Reshaping a minibinder against an Ideonella SIS domain protein

The starting design is a minibinder of 86 residues: MKYEVKEISDDTKELTIINDGEKLSDREYMRKIIKMIYKAFPGPSLEKSGNNLTVIIPKGKIVSIKPDPNPFEAIEIVYEKKKKRR

It sits against an SIS domain-containing protein from Ideonella: MALLTEPLQFLVPAAHGLSVPVGGFLRAWQAQRVLFDELRGLQVALELTAQRLANCLGAGGKLLWCGQGASVATAQRLAAMLSGVLRPDGRPLAALALSGMGMDVLARQVQALGRPGDAIVMLSAGVAPGPLLEAARAAADGALLVVGLLGPAPEELAADCHLTLQLPEAPPERREEAELFLGHCLCGLIRDQLAGA

Modelled complex:
């Protein structure tokens, strides 16, 4: 009978959340809520960025999308939302995700495909690796509009950007989720501005 | 060097740094300015336009902006995060 008392006390100590860890889902959920509340501070910068990217498309330029690690998939998704998603009031937009392995590959793609007046969106929810830094420099040197969604240690990438959106401090997976959320919002805002408001 | 501060909302300010001449095109100068901004502000967003660098500053207040004693540093920014009340 002591076991029934001890297991019950262990199972429901009134301070279960105080005497045992919060579960993994609740930790992620709480971290996400905190992060998304902080994203509201990005509204002005996000709307400005959408306007600049819409202006680029309206002038006949194209949007290149670029990331490393998990942001490779995000870049592909966001480019496809613009180029592959038809809206009742819109058309396919000039957007392409860059990808490749190796130190120079992204920068060479920027040099080969980028033209003055185009824009590139650098997705860097993590610390920006060398290939991404070289791509940003190549884009700036090529007279592209350089936009960065930036994670930790942003200074090197930011130096070659014309516009930056700084992701708040958060666990890595939460920053990646916020990057995708902001990217979705950005694509929607770009289309709204082109629809002629 | 000139600057302007504009209130965008209760929690967001816009600081525009206005540079004379060619300094915003100098990558080394821009790196120094950007490092100083990221050191001074939590989570700034930047826009470069012509000779202007605009910093979108969420939350807090600018305490002082003053010349940096190093001749290659344009400014020293002292910033305090604004404490939310209610």

The binder's third strand pairs with a target strand, Leu46 and Lys48 making backbone hydrogen bonds with the target's Thr164 and His162. Along the binder's first helix, Arg27 and Arg31 form salt bridges with acidic target residues, while Ile34, Lys35 and Tyr38 lie against the target helix that carries Glu155, Ala158 and Ala159.

Every structure and outcome here is a computed prediction, and no binding has been measured. Each mutant is made from, and compared with, the working design, meaning the best design so far.

1. What does E47G do, in the binder's third strand? The mutant ranks lower. Glu47 forms a salt bridge with the target's Arg52 and rests against its Leu48 and Leu163, whereas the glycine version cannot be placed reliably on the target. Glycine offers neither charge nor packing surface and tends to loosen strands, any of which could contribute. Glu47 stays.

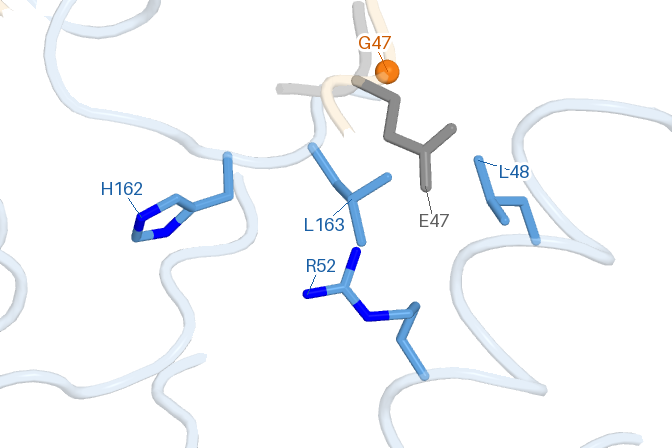
E47G, with the old side chain in gray, the new residue in orange, and target residues Leu48, Arg52, His162 and Leu163 in blue. Each close-up shows one of several predicted models, with close polar atoms joined by dashes; the discussion ignores those that don't recur across predictions.

2. How about P44L, in the loop leading into that strand? It is predicted to be beneficial, and Leu44 enters the working design. Proline and leucine both only graze the target's Thr164 and Gln166, so direct contacts do not explain the gain. Releasing proline's backbone constraint may let the binder settle differently: its Lys35 gains a salt bridge with the target's Glu156, although its Ile8 leaves the target's Val44.

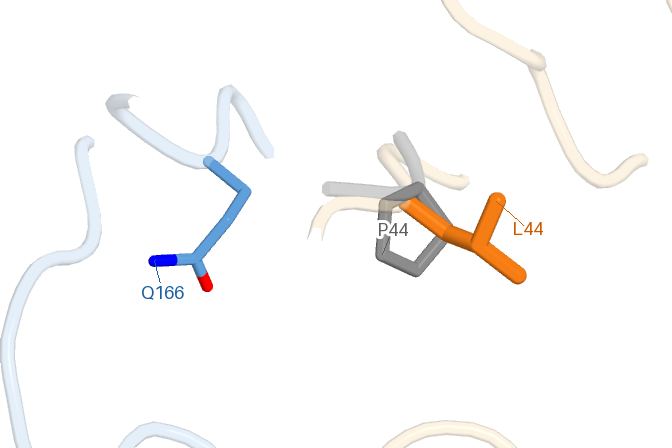
P44L beside the target's Gln166.

3. What happens with L44F at the same position? Predicted affinity falls. Unlike leucine, phenylalanine lies firmly against the target's Gln166 and makes a backbone hydrogen bond with it. But the binder shifts, and its Arg27 and Arg31 lose their salt bridges to the target's Asp141 and Asp160. Accommodating the ring seems to cost more along the helix than it earns locally, so leucine remains.

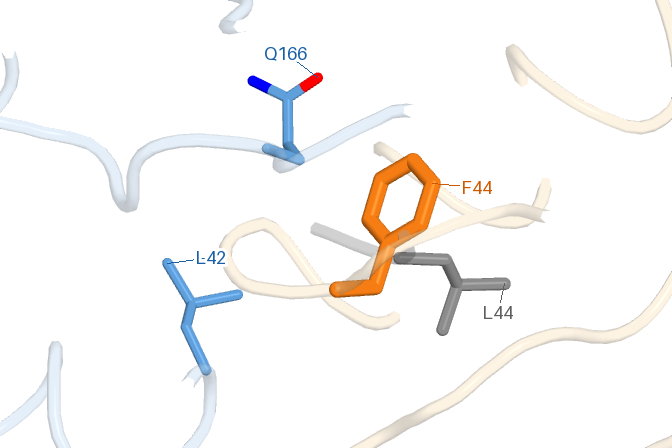
L44F with Leu42 and Gln166 of the target.

4. Where does Y38H, in the first helix, leave us? This mutant ranks higher and becomes the working design. Tyr38 touches the target's Leu150, Pro154, Glu155 and Ala158 and hydrogen bonds to its Thr164; histidine simply rests against Ala158 and Thr164. The smaller ring may fit more comfortably between the target's helix and strand. Touching more of the target need not mean a better fit.

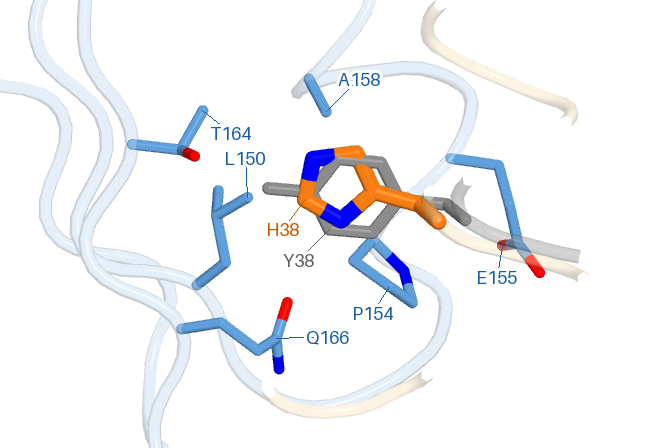
Y38H among target residues Leu150, Pro154, Glu155, Ala158, Thr164 and Gln166.

5. What would you expect from L46H, in the third strand? Predicted binding is stronger, and His46 is carried forward. Leucine engages the target's Thr164 through its backbone alone. Histidine preserves those bonds, nestles against the target's Ala158 and Thr164, and adds hydrogen bonds to Thr164 and the backbone of Cys161. Its ring can both donate and accept hydrogen bonds, which plausibly suits a site offering a hydroxyl and exposed backbone.

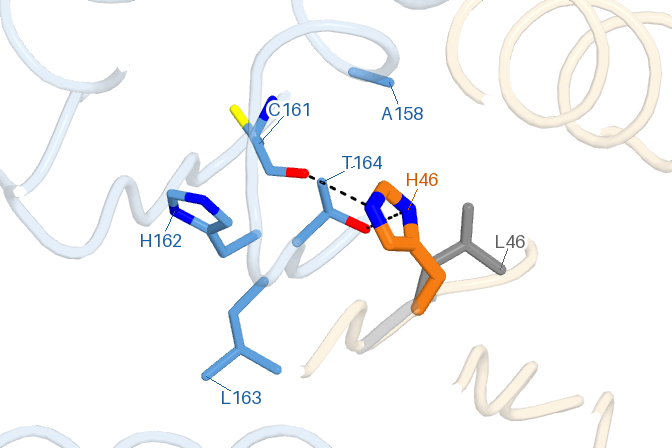
L46H with the target's Ala158, Cys161, His162, Leu163 and Thr164.

6. How does R27Q+H46F+K48V+P58S fare, spanning helix, strand and loop? It ranks far lower and is set aside. In the working design, Arg27 pairs with the target's Asp141, His46 bonds to its Cys161 and Thr164, Lys48 pairs backbones with its His162, and Pro58 touches its Gly41. The mutant has no dependable modelled position, so we cannot read its contacts or divide the blame from this result.

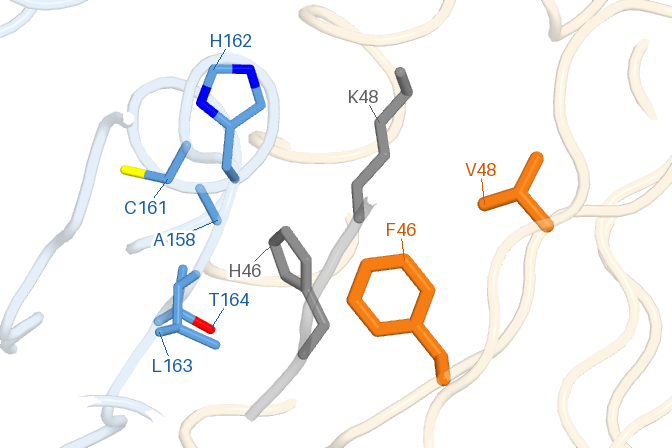
H46F+K48V, with the mutant laid onto the earlier design's pose, near target residues Ala158, Cys161, His162, Leu163 and Thr164.

7. And H46F on its own? Predicted affinity falls sharply. Phenylalanine keeps the backbone bonds and the packing against the target's Ala158 and Thr164, but cannot make histidine's side-chain hydrogen bonds to Cys161 and Thr164. This suggests that the ring's polar atoms matter, and it could account for the previous result without telling us about the other substitutions. We keep His46.

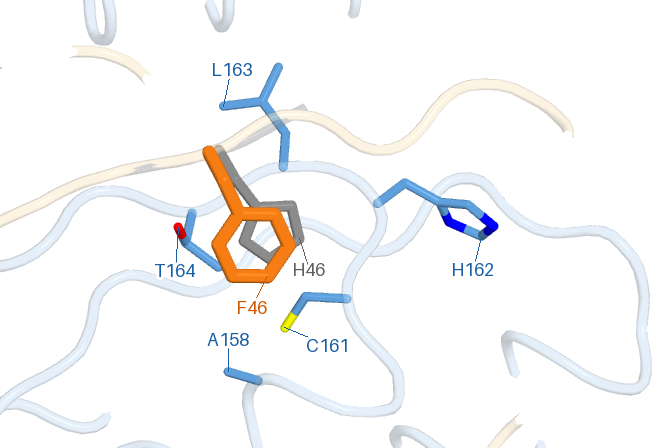
H46F facing Ala158, Cys161, His162, Leu163 and Thr164 on the target.

8. What comes of R31I+I34Y+E47L+E80M, which alters the first helix, the third strand and a late loop? The set is predicted to be strongly deleterious, and none of it is kept. Ile31 and Leu47 still touch the target but give up salt bridges to its Asp160 and Arg52. Met80 loses glutamate's hydrogen bond to the backbone of the target's Val44, and Tyr34 meets the target's Ala158 instead of Ala159. Lost polar pairing is a reasonable suspect, though no single substitution is isolated.

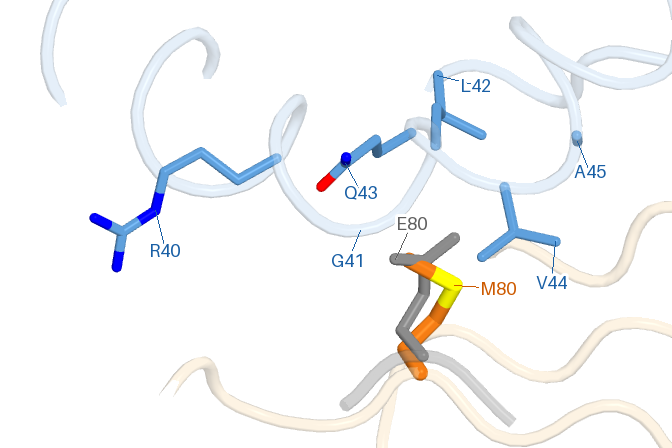
E80M alongside target residues Arg40, Gly41, Leu42, Gln43, Val44 and Ala45.

9. What does K35R, one positive charge for another in the first helix, bring? Predicted binding is weaker, so Lys35 stays. Both side chains form a salt bridge with the target's Glu156 and lean on its Glu155, but arginine trades packing against Glu156 for Ala159. The binder's Arg27 also comes near the target's Arg137. That repulsion may contribute, though the contacts offer no clear cause.

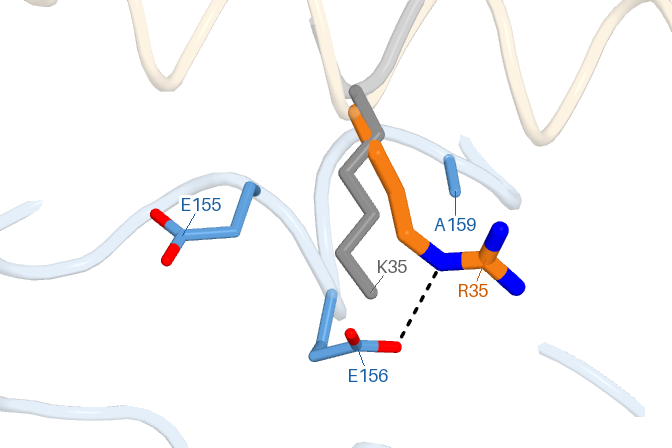
K35R with the target's Glu155, Glu156 and Ala159.

10. Back in the loop before the third strand, what about L44V? The mutant ranks far lower, and leucine is retained. Neither residue does more than brush the target's Thr164 and Gln166. Elsewhere, the binder's Pro58 and Glu80 both lose touch with the target's Gly41. Valine branches close to the backbone and may alter how the loop positions its neighbours, but local contacts do not explain so large a drop.

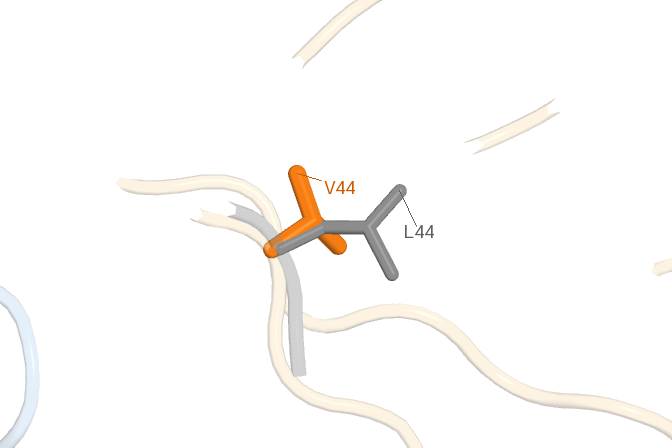
L44V, with no target residue close enough to be drawn.

11. What follows from E47K, a charge reversal in the third strand? Predicted binding is much weaker. Lysine still touches the target's Leu163 but loses the contact with Leu48 and the salt bridge with Arg52, and the binder's Glu80 comes away from the target's Gly41 and Val44. Together with the glycine result, this points to a preference for negative charge opposite Arg52. Glutamate keeps its place.

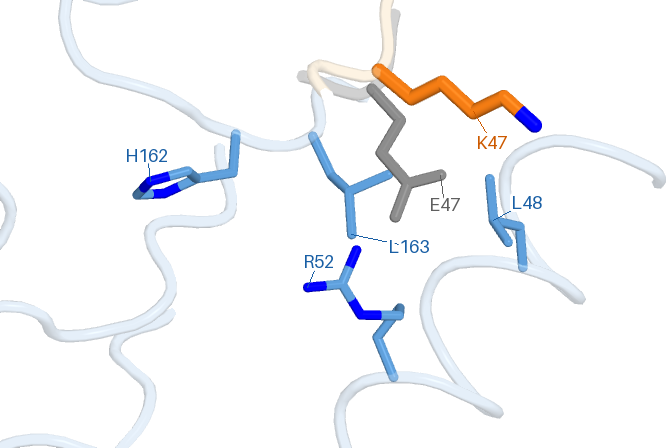
E47K near target residues Leu48, Arg52, His162 and Leu163.

12. How does the neighbouring strand position respond to H46K? Predicted affinity falls steeply, and the working design is unchanged. No trustworthy arrangement of the complex emerges. Lysine can donate hydrogen bonds, but its long, flexible, charged side chain probably cannot reproduce the compact fit of histidine against the target's Ala158, Cys161 and Thr164.

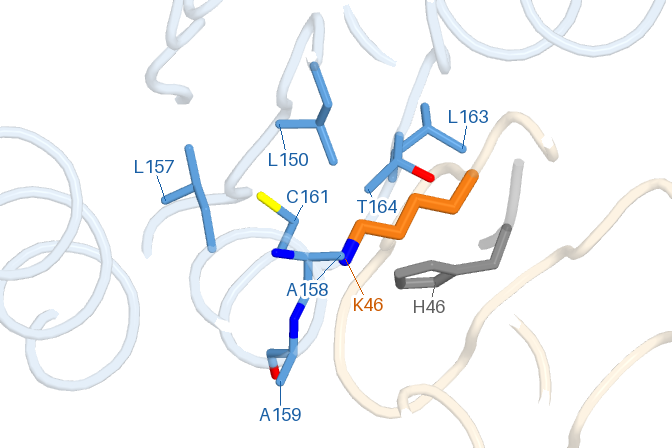
H46K, with the mutant laid onto the earlier design's pose, among the target's Leu150, Leu157, Ala158, Ala159, Cys161, Leu163 and Thr164.

13. Then what of H46Y, which offers both a ring and a polar group? It is predicted to be highly deleterious. The binder's placement is too uncertain to assign new contacts. Tyrosine carries its hydroxyl much farther out than histidine carries its nitrogens, so it is probably the wrong shape to bond with the target's Cys161 and Thr164. Histidine remains.

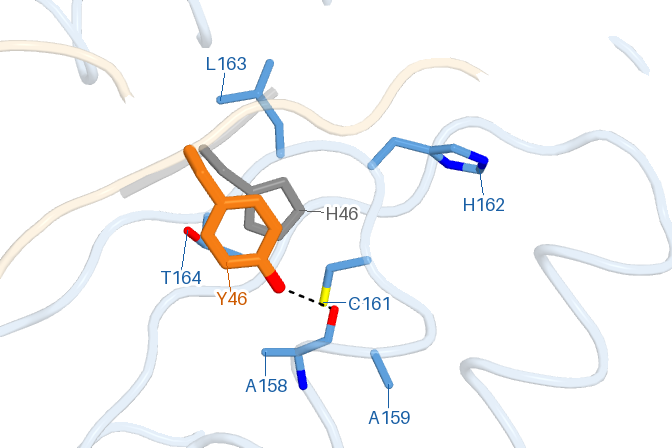
H46Y with target residues Ala158, Ala159, Cys161, His162, Leu163 and Thr164.

14. Farther along the strand, what is the effect of K48G? This mutant ranks far lower and is dropped. Glycine retains lysine's backbone pairing with the target's His162 and even adds a backbone hydrogen bond to its Arg52, so the contacts do not account for the result. One possibility is that glycine's flexibility makes the pairing strand less stable.

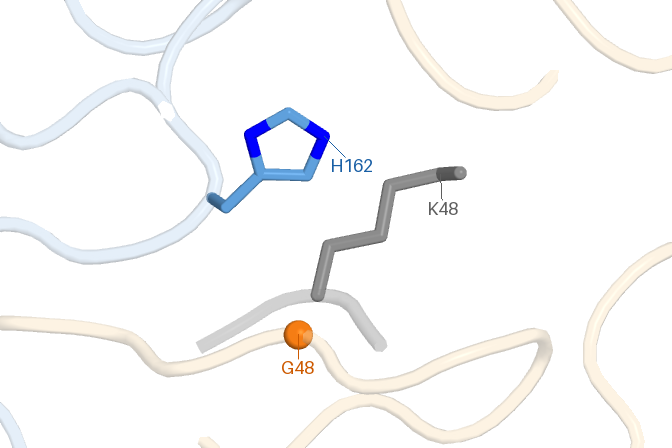
K48G opposite the target's His162.

15. And if the substitution is K48N? Predicted binding is much weaker, so asparagine is not adopted. It keeps the backbone bond to the target's His162 and adds packing there, but the binder's Glu80 loses its hold on the target's Gly41 and Val44. Asparagine, like glycine, is a poor strand former, which offers a possible common explanation.

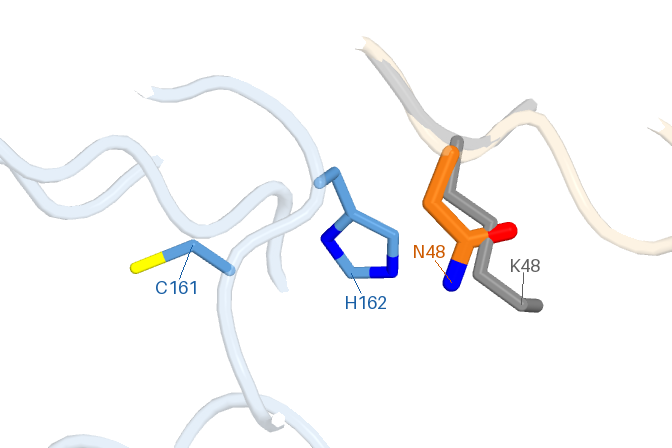
K48N beside Cys161 and His162 of the target.

16. What do you make of G43N+K48V+S49D+P67V, covering the third strand, the loop before it and the fifth strand? Predicted affinity rises, and all four join the working design. Val48 keeps the backbone pairing with the target's His162, packs against it, and adds a backbone bond to the target's Arg52. Asp49 newly skims that arginine, Asn43 only brushes the target's Gln166 and Pro168, and position 67 still makes no lasting contact. The binder's His46 also gains packing against the target's Cys161. Valine's liking for strands may help, but we cannot credit any one substitution.

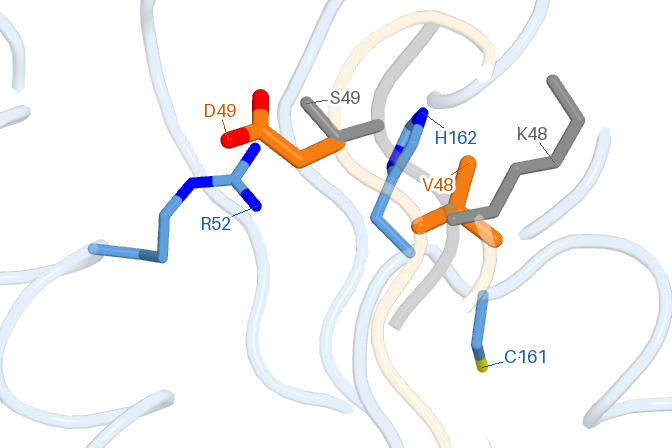
K48V+S49D with the target's Arg52, Cys161 and His162.

17. What does N70G do, in the loop after the fifth strand? It is predicted to be strongly deleterious, and Asn70 stays. Neither residue has a consistent contact with the target, and the binder's Arg27 and Ile34 actually gain some packing. The interface therefore supplies no explanation; perhaps asparagine helps hold the binder's own loop in shape.

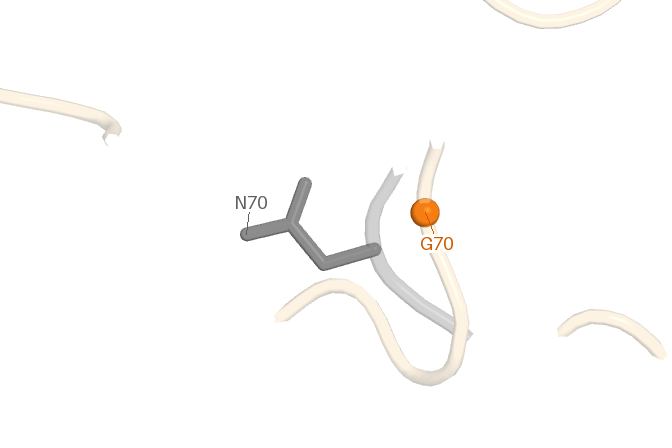
N70G, with no target residue near enough to appear.

18. How does K59Y, in the loop after the fourth strand, turn out? The mutant ranks far lower, so Lys59 is kept. Lysine forms a salt bridge with the target's Glu38, whereas tyrosine lies against its Arg40 and Gly41. The binder's His46 also loses packing against the target's Cys161, and Val48 loses its bond to the target's Arg52. The new aromatic contact apparently cannot make up for these losses.

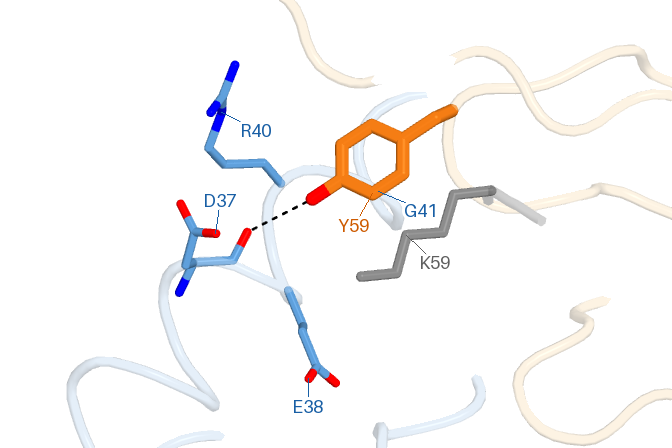
K59Y, with the old binder laid onto the new pose, near target residues Asp37, Glu38, Arg40 and Gly41.

The best design overall carries Y38H+G43N+P44L+L46H+K48V+S49D+P67V. It ranks far higher than the start, and its interface is predicted with confidence.

Its sequence is: MKYEVKEISDDTKELTIINDGEKLSDREYMRKIIKMIHKAFPNLSHEVDGNNLTVIIPKGKIVSIKVDPNPFEAIEIVYEKKKKRR

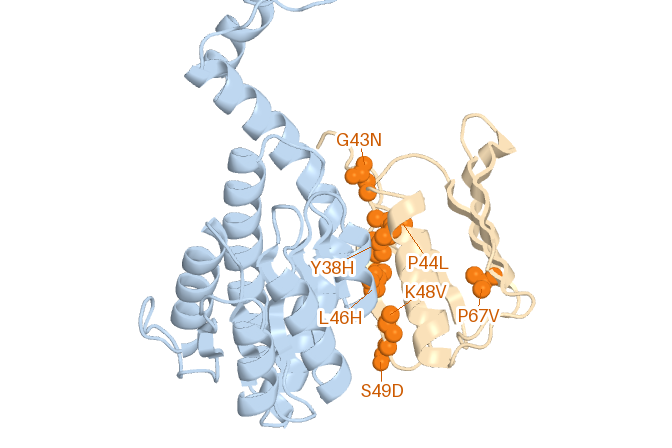
The whole final complex, with the target in pale blue, the binder in pale orange, and side chains that differ from the start as orange spheres.

So what does this target want from a binder? The predictions favor a strand that pairs with the target's backbone at His162 and Thr164. On that strand they favor histidine at position 46, bonding to the target's Cys161 and Thr164, over leucine, phenylalanine, tyrosine or lysine. They also favor glutamate at 47, facing the target's Arg52. Binder position 48 accommodates lysine or, with its accompanying substitutions, valine, while glycine and asparagine fare badly.

Around the strand, the predictions favor histidine over tyrosine at binder position 38, and leucine over proline, valine or phenylalanine at 44. The preferred interface keeps its charges paired, with the binder's Arg27, Arg31, Lys35 and Lys59 meeting the target's Asp141, Asp160, Glu156 and Glu38 respectively, and the binder's Glu80 bonding to the backbone of the target's Val44. The changes to avoid, on these predictions, are trading salt bridges for hydrophobic contact, putting glycine in the pairing strand, and treating loop residues such as the binder's Leu44 and Asn70 as dispensable because they make little or no contact.